The target was the S-protein homolog from Olea europaea subsp. europaea.

Target sequence: MGYKPIVYSKKFNINFVNDLSNPITVRCLRGDWTARTGVPPHGGVAQFSFDCKDRDKPPILAQMYTVDSYYDLSVDIDIQKGCKDCAERGCFWSVRQDGLYQLINGKWVKVGYWDPDR

Starting nanobody, numbered sequentially along the chain: EVQLVESGGGQVETGGSLRLSCQASGSVSKMLEVAWFRQRPGKEREFVATILKKGDRITYGSSVKGRFTISRDNAKSTVYLQMNSLKPEDTAVYYCYALYRRVESWGQGTQVTVSS

Computed backbone of the complex, before any changes:
């Protein structure tokens, strides 16, 4: 009989850096759960934490927007993938004038556009 | 707000199949998320299936994975839930859900009843 691994307190963090000159709002949804926060300009950070025991929950949907933006930036985060990729040091996104960037292997990679149809 | 109208619910025997439809008043291809939820008798509403616009990523709740398939027809502005191998535990009101821009919309629900 094998031993059950201990995984129980593991959480992961997602971080949104506001690299714009205006405040943004970050809103996270998962099914009918929602949370949101304002993020100051010039490098302000919003952090959200999630429990890895929630693998059977819908993906987290994060929206990022300003009062002036017609469109939103967005990213979806599968809980299982978040637990794999974002548990140790967290995952980071940077909100910029031309879109959304994610920190991947030490590099900022563009992963989103203000127009949701791109 | 997007108007969502579910149809296709009804009664079916164990092992049977049903296809639910959700007609949307706006373009489903532009919605950040389209999804199905259900509320079983005496239980809280639970996640069934979703299509996220980014990457057309599809996710299922563990109790329905392998039996249910979510899909959409952008030309008809319709989201579907194909339910196969139905069990009495699938008896519930099924709700269509959509997220468009910053607005969440819910349908009125359609009853599915699976008899043993």

Everything said here about structures and binding comes from computational prediction, not measurement.

## Mutant 1: L99D

The starting nanobody served as the template. Its L99, in CDR3, lightly brushed target L29, L61 and Q63. Aspartate was predicted to bind much worse and gave no reliable binding pose, probably because a charge is poorly tolerated against two leucines.

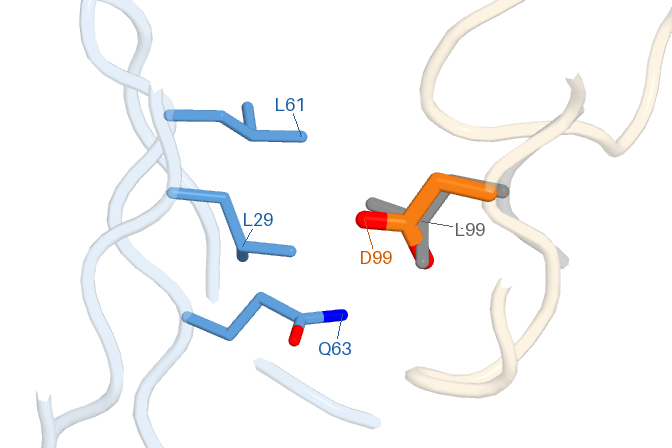
L99D laid onto the template's pose near target L29, L61 and Q63, with the old side chain gray, the new one orange and target residues blue. Throughout, dashed lines are the polar contacts of just the one model drawn; the description keeps to bonds found in a majority of the models.

## Mutant 2: R101L

R101, in CDR3, lay against target Y70, hydrogen-bonded to that residue and its backbone, and bonded to Q63 through its own backbone. Leucine was predicted to impair binding severely. No dependable pose emerged, suggesting that a short aliphatic side chain could not replace arginine's reach and polar end.

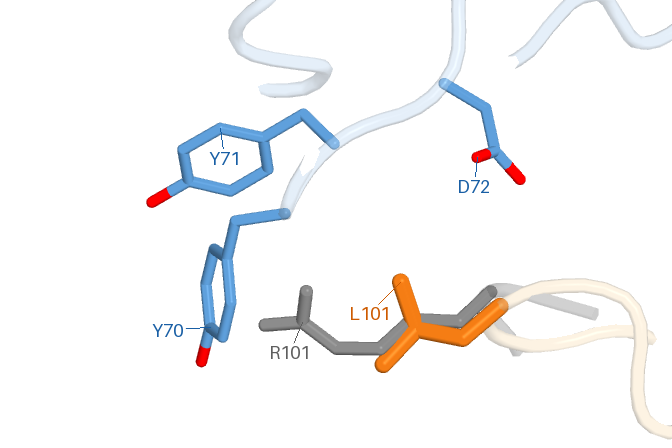
R101L laid onto the template's pose near target Y70, Y71 and D72.

## Mutant 3: V28I

V28, in CDR1, made no lasting contact with the target. The substitution was predicted to be harmless but brought no gain, and the template was kept. Isoleucine also stayed out of the interface.

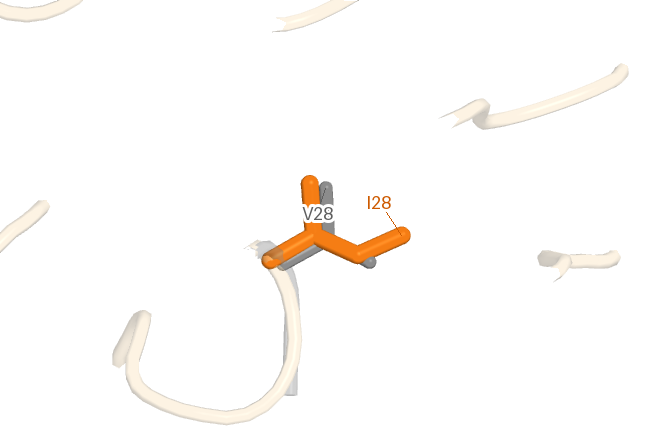
V28I, with no target residue close enough to be drawn.

## Mutant 4: T50E

T50, in CDR2, rested on target P59. With glutamate, the modelled interaction became much weaker, and the nanobody could not be placed with confidence. A longer, charged side chain probably fitted poorly against the nonpolar proline ring.

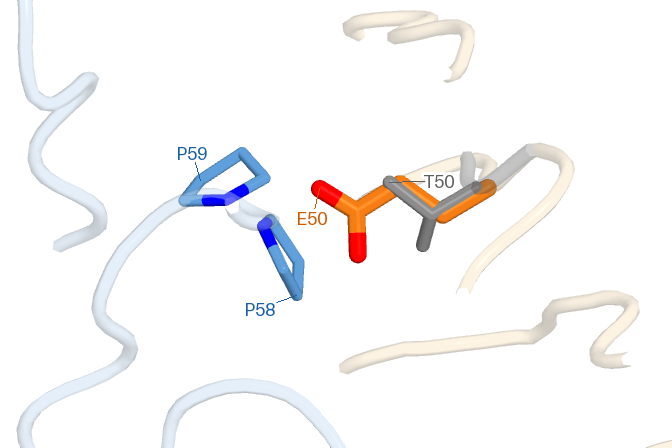
T50E laid onto the template's pose near target P58 and P59.

## Mutant 5: L99R

Arginine replaced the CDR3 leucine that grazed target L29, L61 and Q63. This mutant was predicted to bind worse. R99 did contact both leucines, but binder L32 lost target S74, and binder R101 lost a hydrogen bond to Y70. Its bulk and charge may have disturbed neighboring contacts.

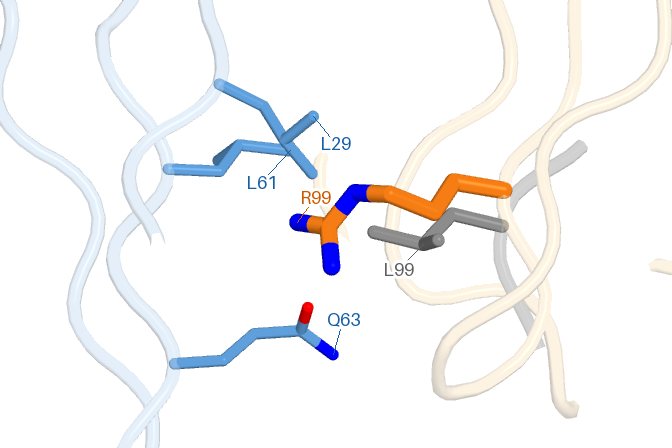
L99R near target L29, L61 and Q63.

## Mutant 6: L99V

The same leucine, loosely touching target L29, L61 and Q63, was shortened to valine. This was predicted to improve binding, and the mutant became the template.

V99 sat against target L29 and L61. Binder Y97 gained contact with target G31 and a hydrogen bond to its backbone, while binder R101 gained contact with D117. These gains came despite the loss of R101's hydrogen bonds to Y70 and binder L32's contact with S74. A compact, uncharged side chain probably let CDR3 settle better on the two strand leucines.

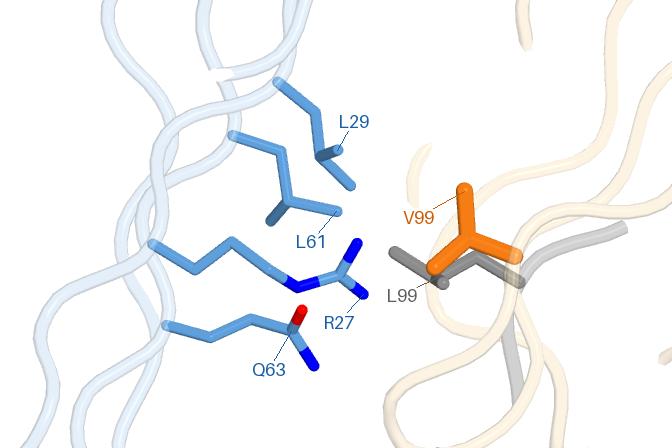
L99V near target R27, L29, L61 and Q63.

## Mutant 7: K54H

K54, in CDR2, only skimmed target S74, D76 and V111. Histidine left predicted binding essentially unchanged and was not retained. H54 lay against S74 and hydrogen-bonded to it, but binder R102 lost a salt bridge to target D117, which may have offset the gain.

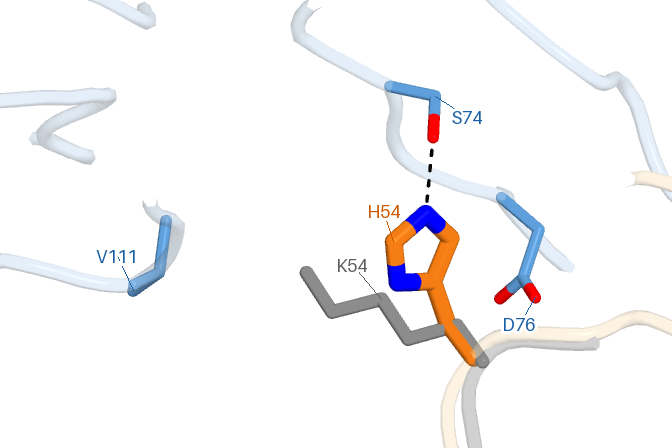
K54H near target S74, D76 and V111.

## Mutant 8: Y97M

Y97, in CDR3, covered target G31 and hydrogen-bonded to its backbone. Methionine was predicted to be very harmful, leaving no trustworthy pose. Glycine leaves the backbone exposed, which probably suited a flat ring and a hydroxyl, both of which methionine lacks.

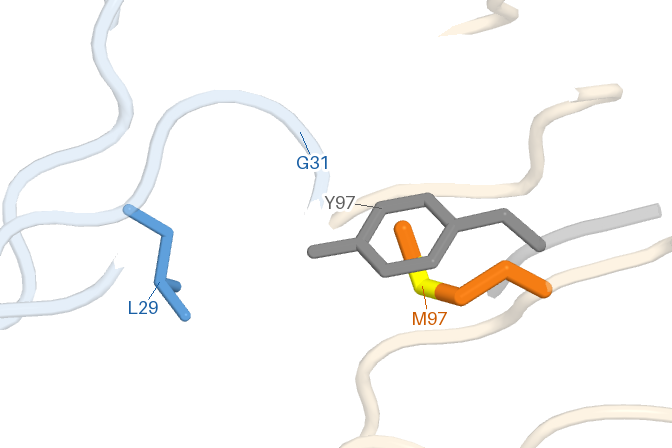
Y97M near target L29 and G31.

## Mutant 9: L52I

L52, in CDR2, contacted target P59 and D76. The isoleucine mutant was predicted to bind about as well as the template, which was kept. I52 touched only D76, so the proline contact appeared dispensable here.

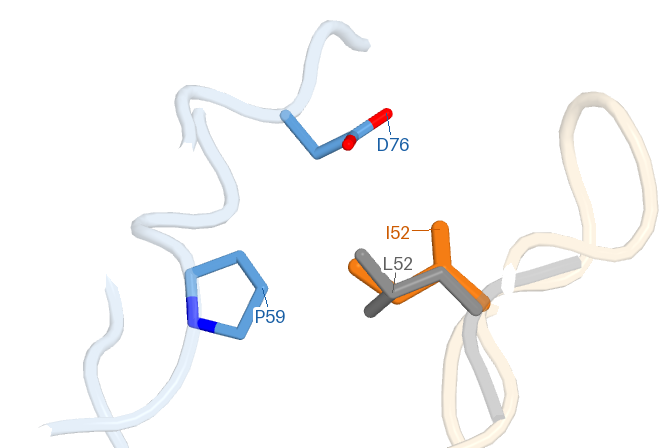
L52I near target P59 and D76.

## Mutant 10: L32N

L32, in CDR1, leaned on target L61 and Q63. The modelled interaction was far weaker with asparagine, and no reliable pose was found. Although similar in size, the polar amide was probably a poor partner for L61.

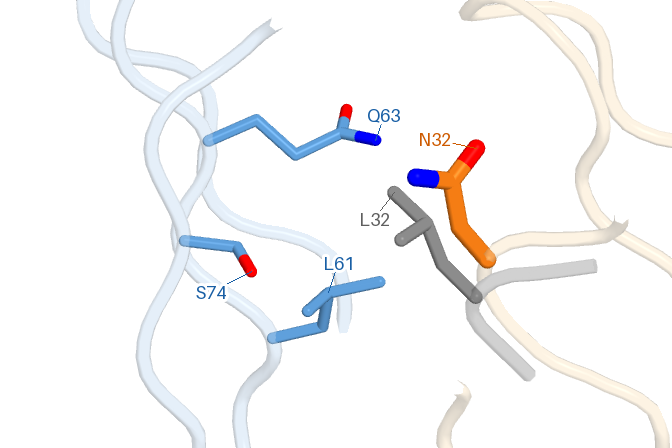
L32N near target L61, Q63 and S74.

## Mutant 11: R101Y

In the current template, R101 contacted target D117 and R118, formed a salt bridge with D117 and kept its backbone hydrogen bond to Q63. Tyrosine was predicted to bind better and was carried forward alongside V99.

Y101 preserved the backbone bond and lay against Y70 and R118, giving up the salt bridge. Positive charge was thus apparently unnecessary. Unlike leucine, both arginine and tyrosine offer a long side chain with a flat, polar-tipped group, and the ring may have fitted these neighbors best.

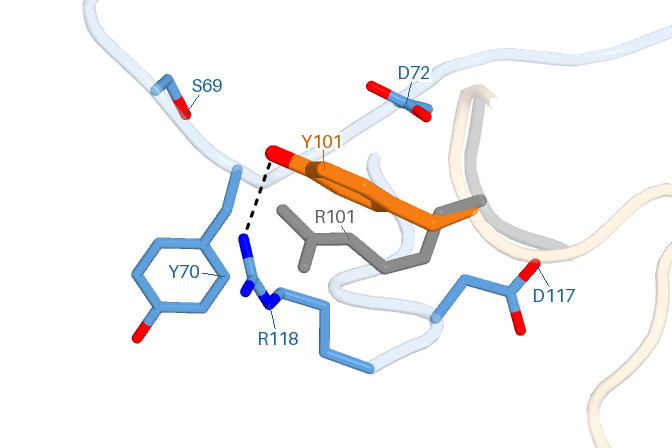
R101Y near target S69, Y70, D72, D117 and R118.

## Mutant 12: R57H

R57, in CDR2, formed a salt bridge with target D76. Histidine was predicted to impair binding greatly. H57 still hydrogen-bonded to D76, and binder E104 gained contact with target L29, but neither apparently made up for the lost charge pair. Histidine is shorter than arginine and usually neutral.

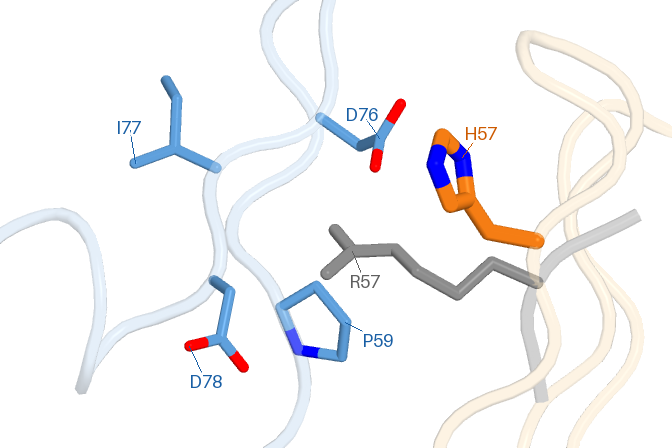
R57H near target P59, D76, I77 and D78.

## Mutant 13: Y100N

Y100, in CDR3, made only glancing contact with target D117 and R118. The asparagine mutant was predicted to bind far worse and had no dependable pose. Such light contacts did not explain the loss, although the ring may have supported the shape of CDR3.

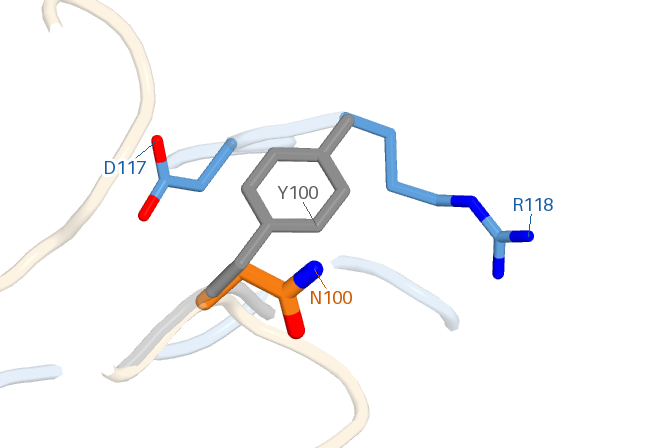
Y100N laid onto the template's pose near target D117 and R118.

## Mutant 14: E33D

E33, in CDR1, just reached target L61. Shortening it to aspartate was predicted to be very harmful, and the pose became uncertain. The change may have removed what little nonpolar contact glutamate offered while keeping an ill-suited charge near the leucine.

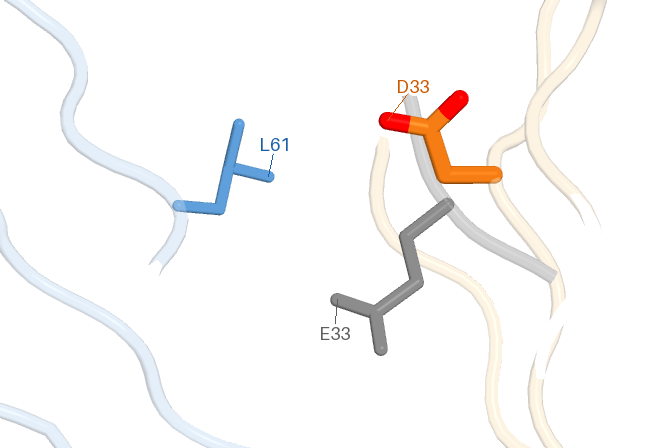
E33D laid onto the template's pose near target L61.

## Mutant 15: R102K

R102, in CDR3, formed a salt bridge with target D72, lay along Y65, and hydrogen-bonded to the S69 backbone and, through its own backbone, to R27. With lysine, the modelled interaction weakened sharply.

K102 kept all these contacts except the salt bridge, and binder Y101 lost contact with target Y70. Charge alone seemed insufficient: arginine's broad guanidinium group could probably engage D72 and S69 together, whereas lysine's single amine could not.

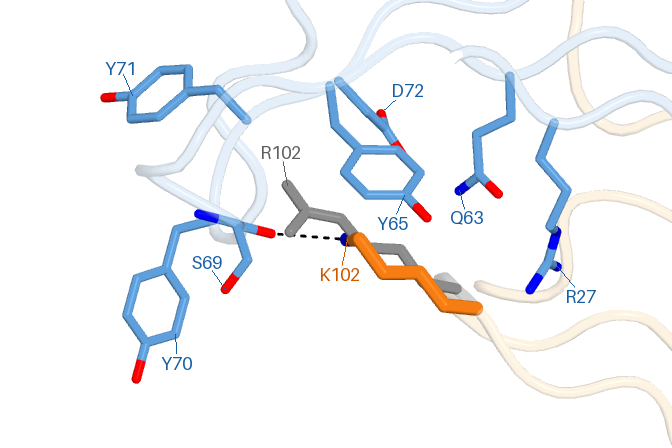
R102K near target R27, Q63, Y65, S69, Y70, Y71 and D72.

## Mutant 16: T59M

Binder T59, in CDR2, sat against target P59. Methionine was predicted to bind much worse, even though it retained that contact and also reached D78. The contacts gave no clear explanation, but they showed that touching more of the target need not help.

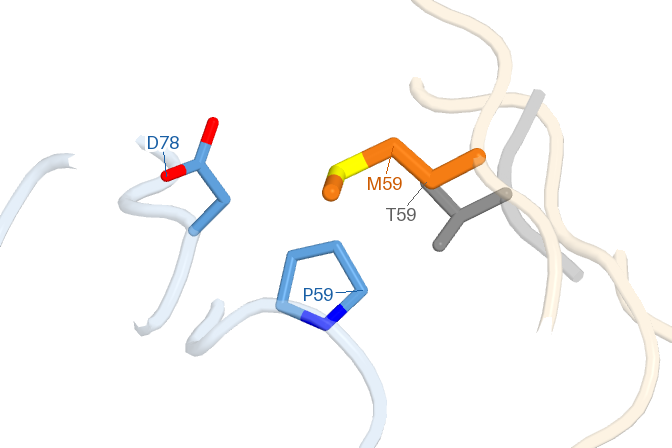
T59M near target P59 and D78.

## Mutant 17: E33Y

Tyrosine replaced the CDR1 glutamate that grazed target L61. The modelled interaction became stronger, and this mutant, which also carried V99 and Y101, became the template.

Y33 lay against target R30 and L61 and hydrogen-bonded to the P59 backbone. Binder Y100, E104 and W106 gained contacts with target R118, L29 and G31, respectively, while E104 lost its salt bridge to R27. The uncharged ring probably covered a surface that neither acidic side chain suited, with its hydroxyl supplying a polar anchor.

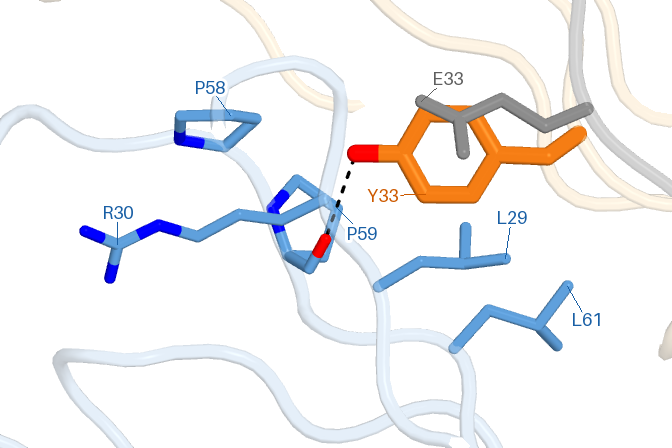
E33Y near target L29, R30, P58, P59 and L61.

## Mutant 18: T50E

T50 still rested on target P59 when glutamate was tested in the new template. The substitution was predicted to impair binding and was not retained.

The pose shifted, leaving E50 only brushing target G31, P58 and P59. Binder L32, F47 and L52 gained contacts with target S74, G31 and L61, respectively. However, binder Y33 lost its hold on R30 and the P59 backbone, and binder K30 lost its bond to the R118 backbone. As before, a long acidic side chain seemed unsuited to the proline.

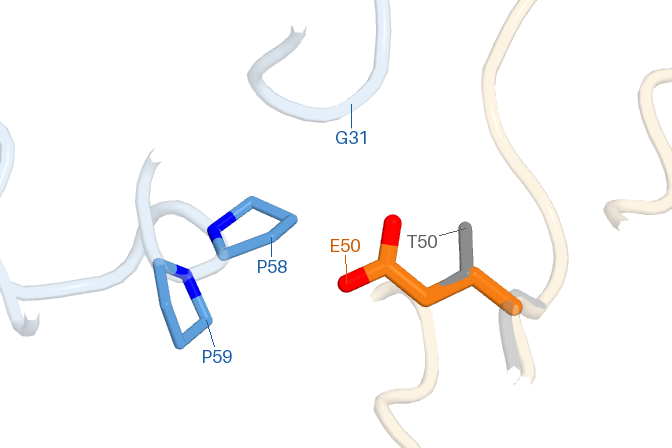
T50E near target G31, P58 and P59, with the old binder laid onto the new pose.

## Mutant 19: L52V

L52, in contact with target P59 and D76, was shortened to valine. Predicted binding was about the same, so the template stood. Like isoleucine, valine touched only D76, suggesting some tolerance among branched aliphatic residues.

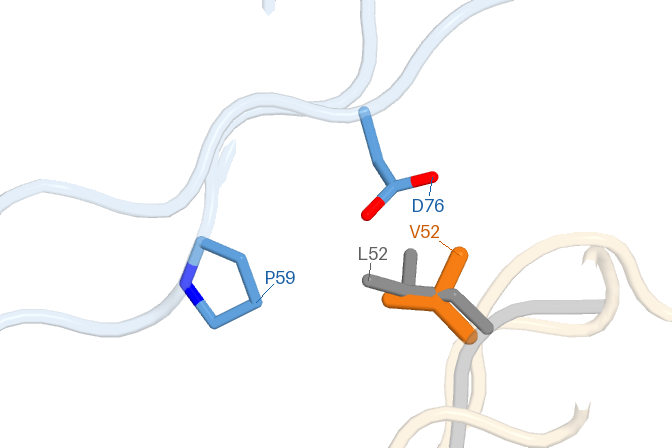
L52V near target P59 and D76.

## Final design and target preferences

The best design was mutant 17, which combined E33Y, L99V and R101Y. It had a confidently modelled interface and was predicted to bind far better than the starting nanobody.

Final sequence: EVQLVESGGGQVETGGSLRLSCQASGSVSKMLYVAWFRQRPGKEREFVATILKKGDRITYGSSVKGRFTISRDNAKSTVYLQMNSLKPEDTAVYYCYAVYYRVESWGQGTQVTVSS

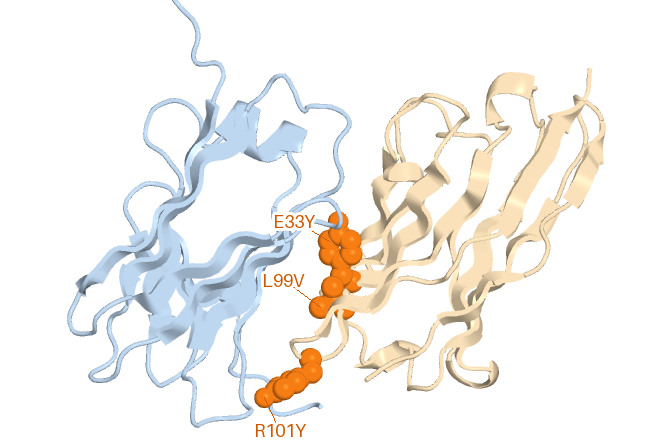
The final complex, with the target pale blue, the binder pale orange and side chains that differ from the start as orange spheres.

The predictions favored uncharged side chains over target L29 and L61: a compact valine at binder position 99, leucine at 32 and tyrosine at 33. Tyrosine was also preferred at binder position 97 against target G31, at 100 beside R118, and at 101 against Y70 and R118. The small binder threonines at 50 and 59 suited target P59, while binder arginines at 57 and 102 supplied salt bridges to target D76 and D72. The substitutions tested at binder positions 28, 52 and 54 made little predicted difference.

The predictions disfavored charge at binder positions 33 and 99, asparagine at 32, and the longer side chains tested against target P59. They also argued against exchanging the interface tyrosines for nonaromatic residues, placing leucine at binder position 101, or replacing binder R57 with histidine or R102 with lysine.